# Reshaping a nanobody against a bacterial Trp-rich protein

The target is a bacterial TIGR02450 family Trp-rich protein.

Target sequence: MNTFSTDTLLFSKWTKESRHELTERFYLVVACQRDAQGQLQQVVMQDINTLLEQEMDWHELEDPAHWHMGWN

Starting nanobody, numbered sequentially along its chain: ELQLVESGGGLVQAGGSLTVSCAASGRTSSIRYMGWSRQAPGKERELVAGILSDGDTLYADSVKGRFTISRDNAKNTLYLQMNSLKPEDTAMYYCAALTAELGSGGEPKAKLYWGQGTQVTVSG

In silico complex, binder last:
Amino acid sequence: MNTFSTDTLLFSKWTKESRHELTERFYLVVACQRDAQGQLQQVVMQDINTLLEQEMDWHELEDPAHWHMGWN
Amino acid sequence: ELQLVESGGGLVQAGGSLTVSCAASGRTSSIRYMGWSRQAPGKERELVAGILSDGDTLYADSVKGRFTISRDNAKNTLYLQMNSLKPEDTAMYYCAALTAELGSGGEPKAKLYWGQGTQVTVSG
């Protein structure tokens, strides 16, 4: 399980793990979407290769089968 | 509120070198990432190189060892030094920047800016 603080997610570096892709995909967190109580709900990920944005549930980043912290 | 202007493109022989530049103006203190992407005719835009405000760098495999990204923070200018150029490097080279800004609800977020591009043509 990836360990991180939700308070430091903005501009954090991520790599998307995939056994079907020939190249690694690099991302930055570019927004954190919170509910009225301040609880993190979704993150917006910027794919650095395509510069397309992707919204996702923040808990998906906890799964090391799909996400790796950093761009290495 | 951020403008990016690329320059330095041109025609160069295979094996040659060229430096392209990207001058940033406006809210330059909020820039967290700058990078270069390129698009050849009939191909999708692809990452070339990127640099974060902490100095961390990223390169596409196709350019590693040949291209160097750097940033002059005093001049707010991004550079790409391209060495050992090949015909397959021929493309429009675009500067990109991500800034830390406030969204409509006052929440911190990033915003993406693009320049208009500079053409690099490698003949040989």
């Amino acid at each position: 399980m990836n360990t991180f603080s939700t308070d430091t997610l903005l501009f954090s570096k991520w790599t998307k793990e995939s056994r079907h892709e020939l190249t690694e995909r690099f991302y930055l967190v570019v927004a954190c979407q919170r509910d009225a109580q301040g609880q993190l709900q979704q993150v917006v990920m910027q794919d650095i290769n395509t510069l397309l944005e992707q919204e996702m549930d923040w808990h998906e980043l906890e799964d090391p089968a799909h996400w790796h912290m950093g761009w290495n | 509120e951020l403008q990016l202007v690329e320059s330095g493109g041109g025609l160069v022989q295979a094996g040659g070198s060229l430096t392209v530049s990207c001058a940033a103006s406006g809210r330059t203190s909020s820039i967290r990432y700058m990078g270069w992407s390129r698009q050849a005719p009939g191909k999708e835009r692809e990452l070339v190189a990127g640099i974060l405000s902490d100095g961390d760098t990223l390169y596409a495999d196709s350019v590693k060892g040949r291209f160097t990204i750097s940033r002059d923070n005093a001049k707010n200018t991004l550079y790409l030094q391209m060495n050992s150029l090949k015909p397959e490097d021929t493309a429009m080279y675009y500067c990109a920047a991500l800034t830390a800004e406030l969204g409509s609800g006052g929440e911190p977020k990033a915003k993406l800016y693009w320049g208009q591009g500079t053409q690099v043509t490698v003949s040989g």

All structures and changes in binding described here are computed predictions, with no measurement to confirm them.

## Design 1

In the binder, Asp54 goes to Tyr in CDR2 and Leu98 to Gly in CDR3. Asp54 only grazes target Lys13, while Leu98 rests against target Gln46. Predicted binding is greatly reduced, so the starting nanobody remains the incumbent. No reliable complex emerges, but glycine may leave a gap where leucine sat.

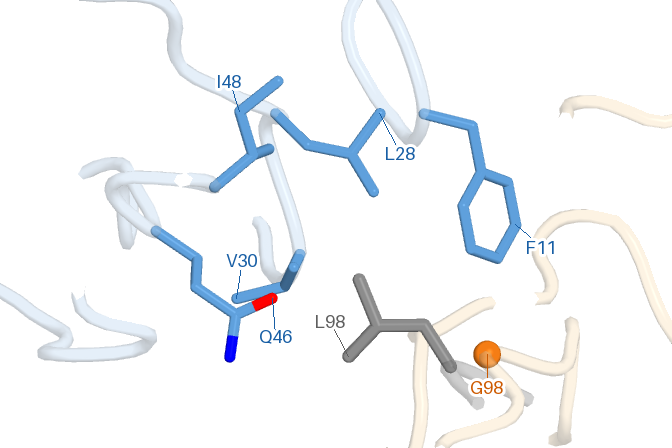
Binder Leu98 to Gly near target Leu28, Val30 and Gln46, with the old side chain gray, the new residue orange and the target blue. Throughout, dashed lines are the polar contacts of just the one model drawn; the text counts only contacts that most of the models share.

## Design 2

The binder replacements are Asp56 to Gly in CDR2 and Ala100 to Phe in CDR3. Asp56 forms a salt bridge with target Lys13, and Ala100 touches target Phe11. The pair is predicted to diminish binding and is dropped. The binding geometry is uncertain; the lost charge or crowding at Phe11 could be responsible.

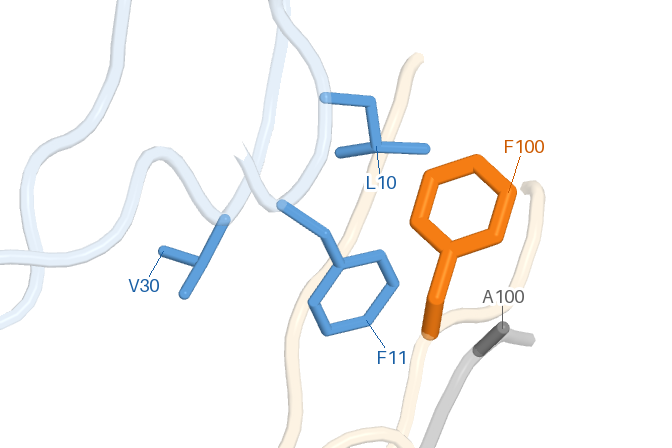
Binder Ala100 to Phe, overlaid on the incumbent's pose, near target Leu10, Phe11 and Val30.

## Design 3

The binder's CDR1 takes Arg32 to Phe and Tyr33 to Ile. Arg32 lies against target Phe11, and Tyr33 against target Leu28 and Trp71. Predicted binding is reduced, and the incumbent stays. The new contacts cannot be placed reliably, though isoleucine may be too short to cover the same surface as tyrosine.

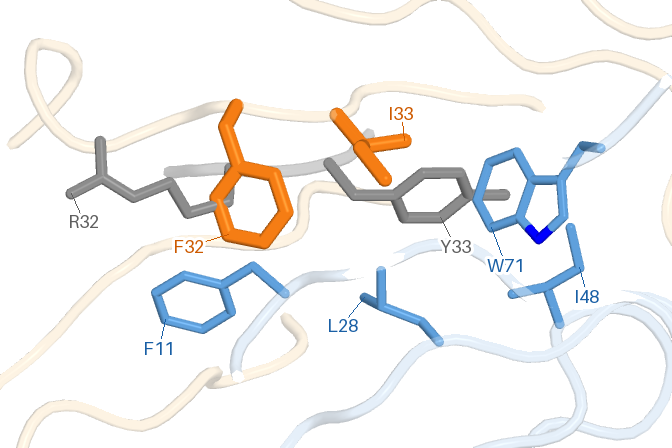
Binder Arg32 to Phe and Tyr33 to Ile beside target Phe11, Leu28, Ile48 and Trp71.

## Design 4

In CDR3, binder Lys109 goes to Arg and Ala110 to Gly. Lys109 skims target Leu10, Val30 and Ala31. Ala110 touches target Phe11 and Val30, sharing a backbone hydrogen bond with the latter. This design is predicted to boost binding and becomes the incumbent.

Arg109 forms a salt bridge with target Glu53, Gly110 keeps the backbone bond, and binder Leu98 gains contacts with Phe11 and Val30. The charge pair may anchor the loop while glycine lets it settle against the target strand, but their contributions cannot be separated.

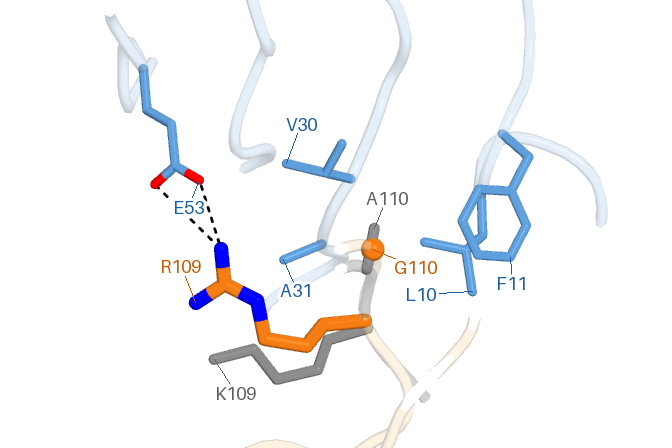
Binder Lys109 to Arg and Ala110 to Gly near target Phe11, Val30 and Glu53.

## Design 5

Binder Tyr33 goes to Val and Asp56 to Tyr. In the incumbent, Tyr33 contacts target Leu28, Ile48 and Trp71, and Asp56 pairs with target Lys13. Predicted binding is sharply reduced, and neither replacement is kept. There is no dependable pose, but losing both a broad aromatic contact and a salt bridge is a plausible cause.

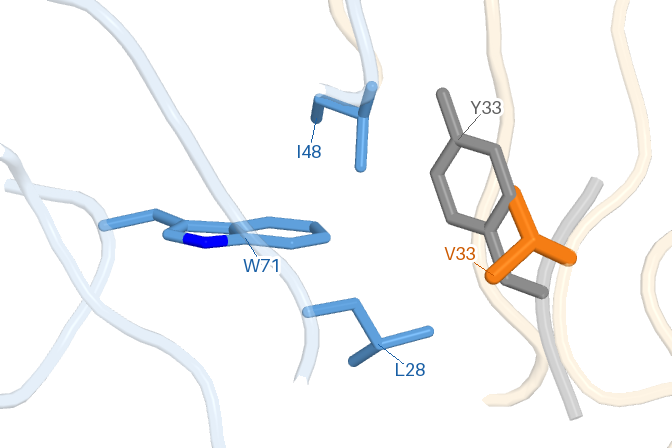
Binder Tyr33 to Val among target Leu28, Ile48 and Trp71.

## Design 6

This design combines binder Tyr33 to Arg with Gly110 to Ala. Tyr33 covers target Leu28, Ile48 and Trp71, while Gly110 bonds to the backbone of target Val30. The combination is predicted to diminish binding greatly and is discarded. It yields no trustworthy complex. Since alanine made that backbone bond in the starting nanobody, suspicion falls more on placing charged arginine against a hydrophobic patch.

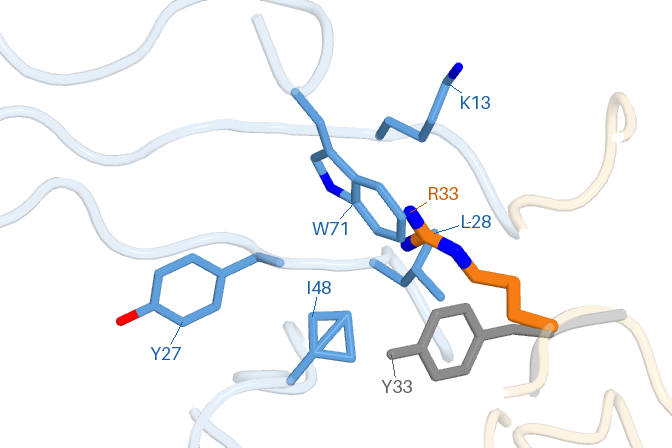
Binder Tyr33 to Arg, overlaid on the incumbent's pose, near target Lys13, Leu28, Ile48 and Trp71.

## Design 7

The binder's CDR3 takes Thr99 to Ile and Arg109 to Trp. Thr99 brushes target Phe11, and Arg109 pairs with target Glu53. Predicted binding is essentially unchanged, so the incumbent stands.

Ile99 makes no lasting contact, while Trp109 lies on target Ala31 and Val44. In the binder framework, Ser37 and the Arg45 backbone gain hydrogen bonds to target Asn49, and Leu47 reaches target Phe26. These gains may offset the lost salt bridge.

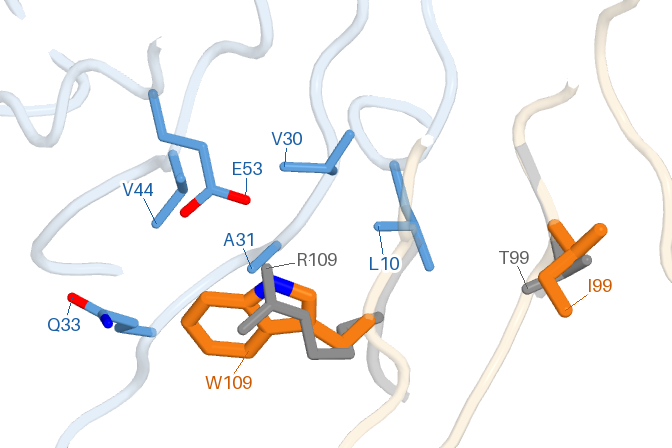
Binder Arg109 to Trp and Thr99 to Ile, with target Ala31, Val44 and Glu53.

## Design 8

Binder Arg32 goes to Ile and, in CDR2, Leu52 to Ala. Arg32 touches target Phe11, and Leu52 meets target Lys13, Leu28 and Trp71. Predicted binding is greatly improved, making this the incumbent.

Ile32 keeps Phe11, Ala52 touches only Trp71, and binder Leu98 loses its Phe11 contact. The contacts alone do not explain the gain, though smaller side chains may relieve crowding.

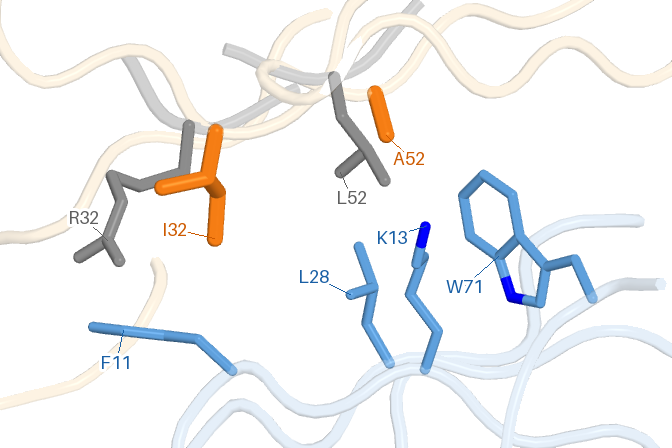
Binder Leu52 to Ala and Arg32 to Ile near target Phe11, Lys13, Leu28 and Trp71.

## Design 9

The binder replacements are Leu58 to Ile in CDR2 and Gly110 to Trp. Leu58 sits against target Phe26 and Trp71, and Gly110 bonds to target Val30. Together they are predicted to diminish binding, and both are dropped.

Ile58 adds target Ile48. Trp110 touches target Val30, Ala31 and Val44 and hydrogen-bonds to Glu53, but the backbone bond and binder Arg109's salt bridge disappear. The large ring probably displaces the loop.

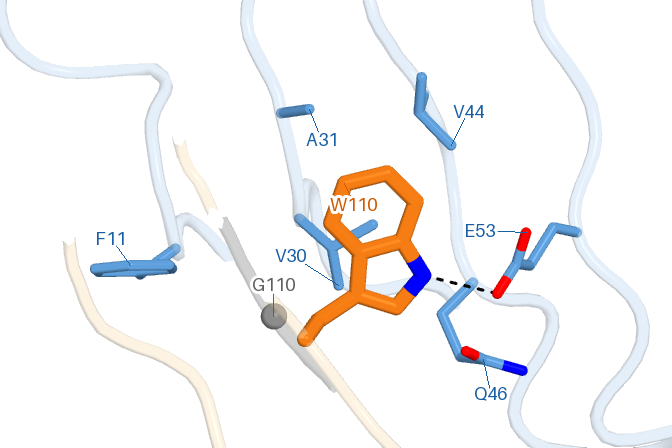
Binder Gly110 to Trp beside target Val30, Ala31, Val44 and Glu53.

## Design 10

In CDR3, binder Arg109 goes to Leu and Leu112 to Val. Their target partners are Glu53 and Leu51, respectively. Predicted binding is strongly reduced, leaving the incumbent in place. Val112 still meets Leu51, but Leu109 only grazes target Phe11, Val30 and Ala31. Unlike tryptophan, leucine seems to give up the salt bridge without compensation, and the shorter valine may also contribute.

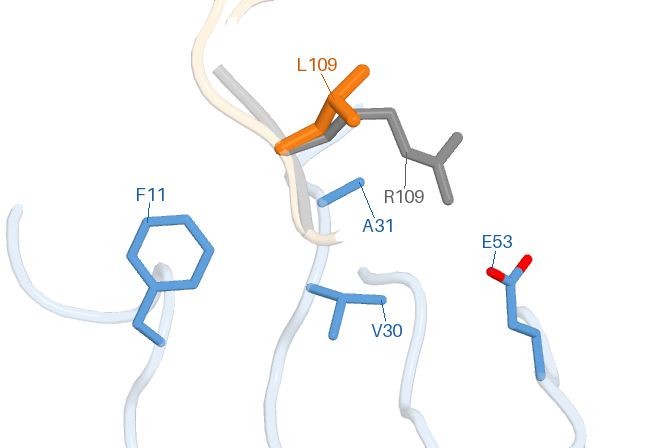
Binder Arg109 to Leu near target Phe11, Val30, Ala31 and Glu53.

## Design 11

Binder Ile32, which touches target Phe11, goes to Val, and CDR3 Pro108, which touches target Leu10, goes to Arg. Predicted binding is about the same, and the incumbent is retained. Both new residues keep those contacts, suggesting that these positions tolerate different side chains.

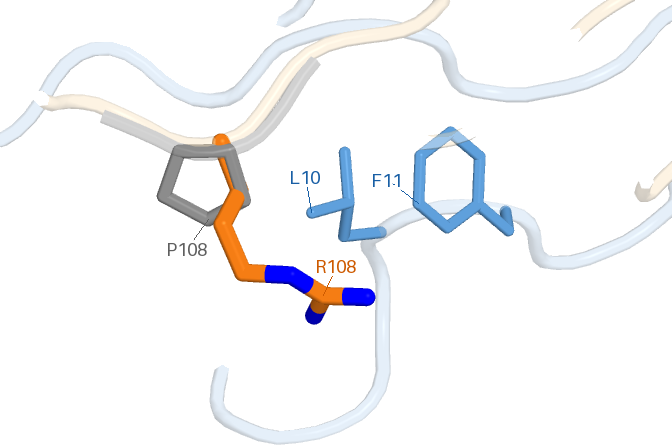
Binder Pro108 to Arg beside target Leu10 and Phe11.

## Design 12

Here binder Leu98 goes to Met and Gly110 to Met. Leu98 contacts target Gln46, and Gly110 bonds to target Val30. The design is predicted to diminish binding severely and is set aside.

Both interactions survive, and Met110 adds packing against target Phe11, Leu28 and Val30. The contacts offer no clear explanation, although confining two flexible side chains could be costly.

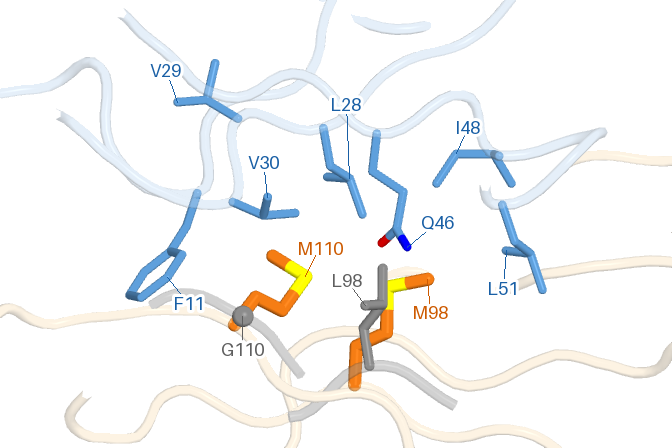
Binder Gly110 to Met and Leu98 to Met near target Phe11, Leu28, Val30 and Gln46.

## Design 13

Binder Leu98 to Gly is paired with Arg109 to Leu, altering the residues that meet target Gln46 and Glu53. Predicted binding is greatly reduced, and the incumbent holds. No reliable pose is available, but CDR3 plausibly suffers from losing both packing and a charge pair.

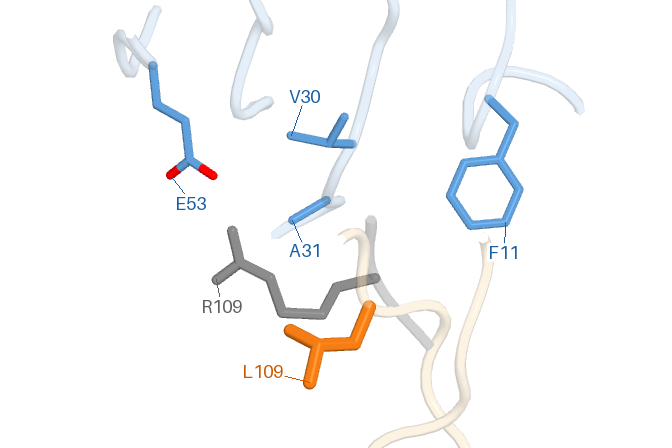
Binder Arg109 to Leu, overlaid on the incumbent's pose, near target Val30, Ala31 and Glu53.

## Design 14

The binder's CDR3 takes Leu98 to Ile and Gly103 to Thr. Leu98 rests on target Gln46, whereas Gly103 has no stable target contact. Predicted binding is improved, and both replacements enter the incumbent.

Ile98 keeps Gln46 and adds target Leu28, which now touches binder Ile32 instead of Tyr33. Isoleucine's branching may fit this surface better. Thr103 makes no stable contact, but it could influence the loop's shape.

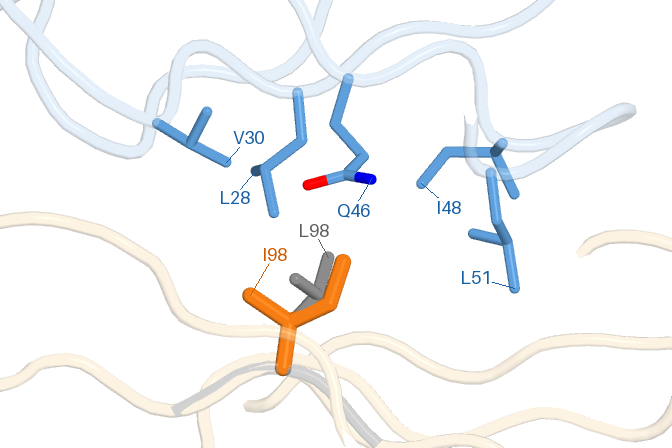
Binder Leu98 to Ile among target Leu28, Val30, Gln46 and Ile48.

## Design 15

In CDR2, binder Thr57 goes to Ile and Leu58 to Ile. Thr57 brushes target Asn72, and Leu58 now contacts target Phe26, Ile48 and Trp71. With predicted binding effectively unchanged, the incumbent stays. Ile57 remains peripheral, and Ile58 loses Ile48 but keeps both aromatic partners, which may be enough.

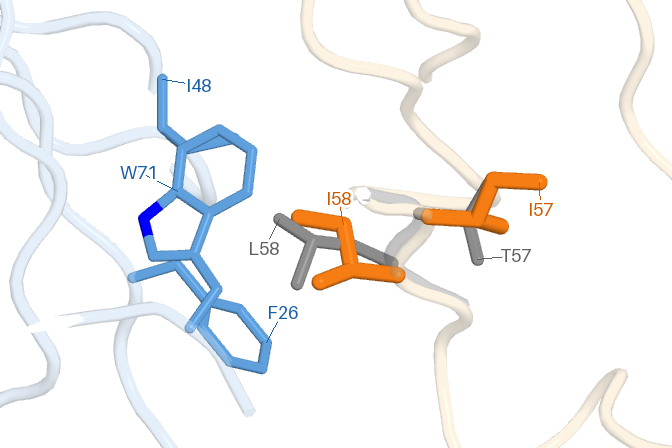
Binder Leu58 to Ile and Thr57 to Ile, with target Phe26, Ile48 and Trp71.

## Design 16

Binder Leu58 to Ile now accompanies Gly110 to Ile. Leu58 touches target Phe26, Ile48 and Trp71, and Gly110 bonds to target Val30. This pairing is predicted to diminish binding greatly and is not kept.

Ile58 retains those partners. Ile110 touches Val30 without the backbone bond, while binder Arg109 loses its salt bridge and Ile98 loses target Leu28. Because Ile58 was tolerated in design 15, bulk at position 110 is the likelier cause.

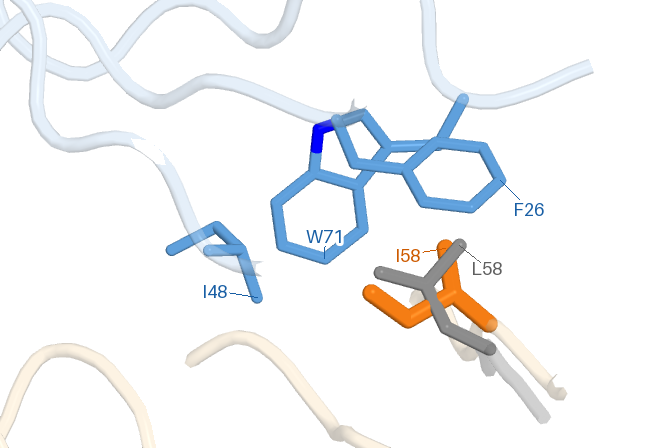
Binder Leu58 to Ile beside target Phe26, Ile48 and Trp71.

## Design 17

Binder Ile32 goes to Arg and Pro108 to Leu. Ile32 contacts target Phe11 and Leu28, and Pro108 contacts target Leu10. Predicted binding is roughly level, so the incumbent remains.

Arg32 keeps only Phe11, Leu108 touches Leu10 and Phe11, and binder Arg109 adds target Ala31. Tolerance of arginine hints that Ala52 mattered more in design 8, although the added contacts could mask a loss.

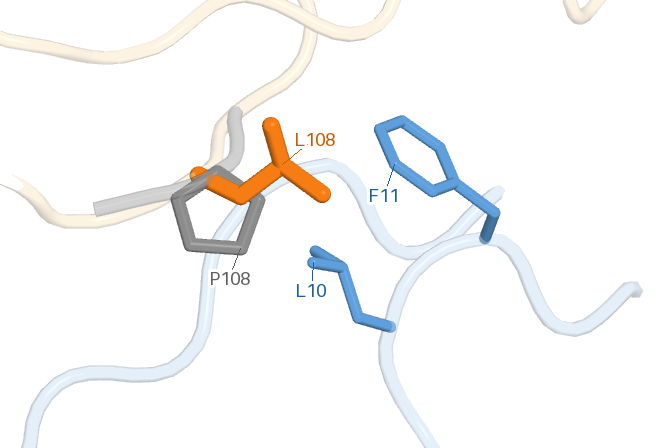
Binder Pro108 to Leu beside target Leu10 and Phe11.

## What the predictions favor

Design 14 is the best overall, with predicted binding greatly improved over the start and a confidently modelled interface. It carries Arg32 to Ile, Leu52 to Ala, Leu98 to Ile, Gly103 to Thr, Lys109 to Arg and Ala110 to Gly.

Final sequence: ELQLVESGGGLVQAGGSLTVSCAASGRTSSIIYMGWSRQAPGKERELVAGIASDGDTLYADSVKGRFTISRDNAKNTLYLQMNSLKPEDTAMYYCAAITAELTSGGEPRGKLYWGQGTQVTVSG

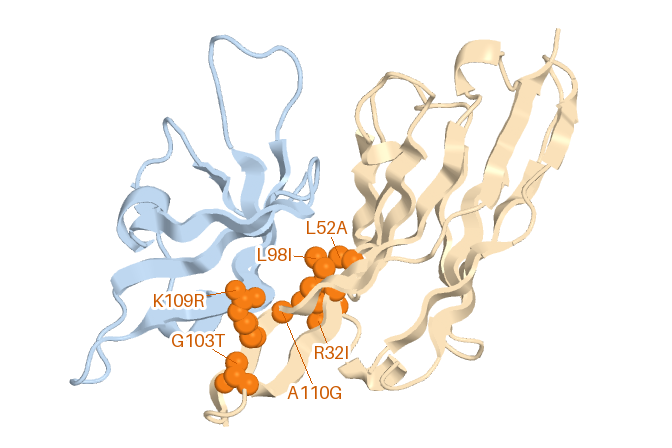
The final complex, with the target pale blue, the binder pale orange and side chains that differ from the start as orange spheres.

The predictions favor a binder that covers the target's hydrophobic face without crowding it. That means aromatic Tyr33, small Ala52 and aliphatic Leu58 around target Trp71, with branched Ile98 against target Leu28 and Gln46. Binder Ala100 meets target Phe11, binder Leu47 meets target Ile48 and Asn49, and binder Leu112 and Trp114 cover target Leu51.

The favored polar anchors are binder Asp54 and Asp56 at target Lys13, binder Arg109 at target Glu53, and the binder Gly110 backbone at target Val30. Tryptophan appears to be an alternative at binder position 109, and positions 32 and 108 look permissive.

Although paired replacements leave individual effects uncertain, the predictions argue against a binder with bulk at 110, glycine at 98 or leucine at 109, and against giving up Tyr33 or Asp56.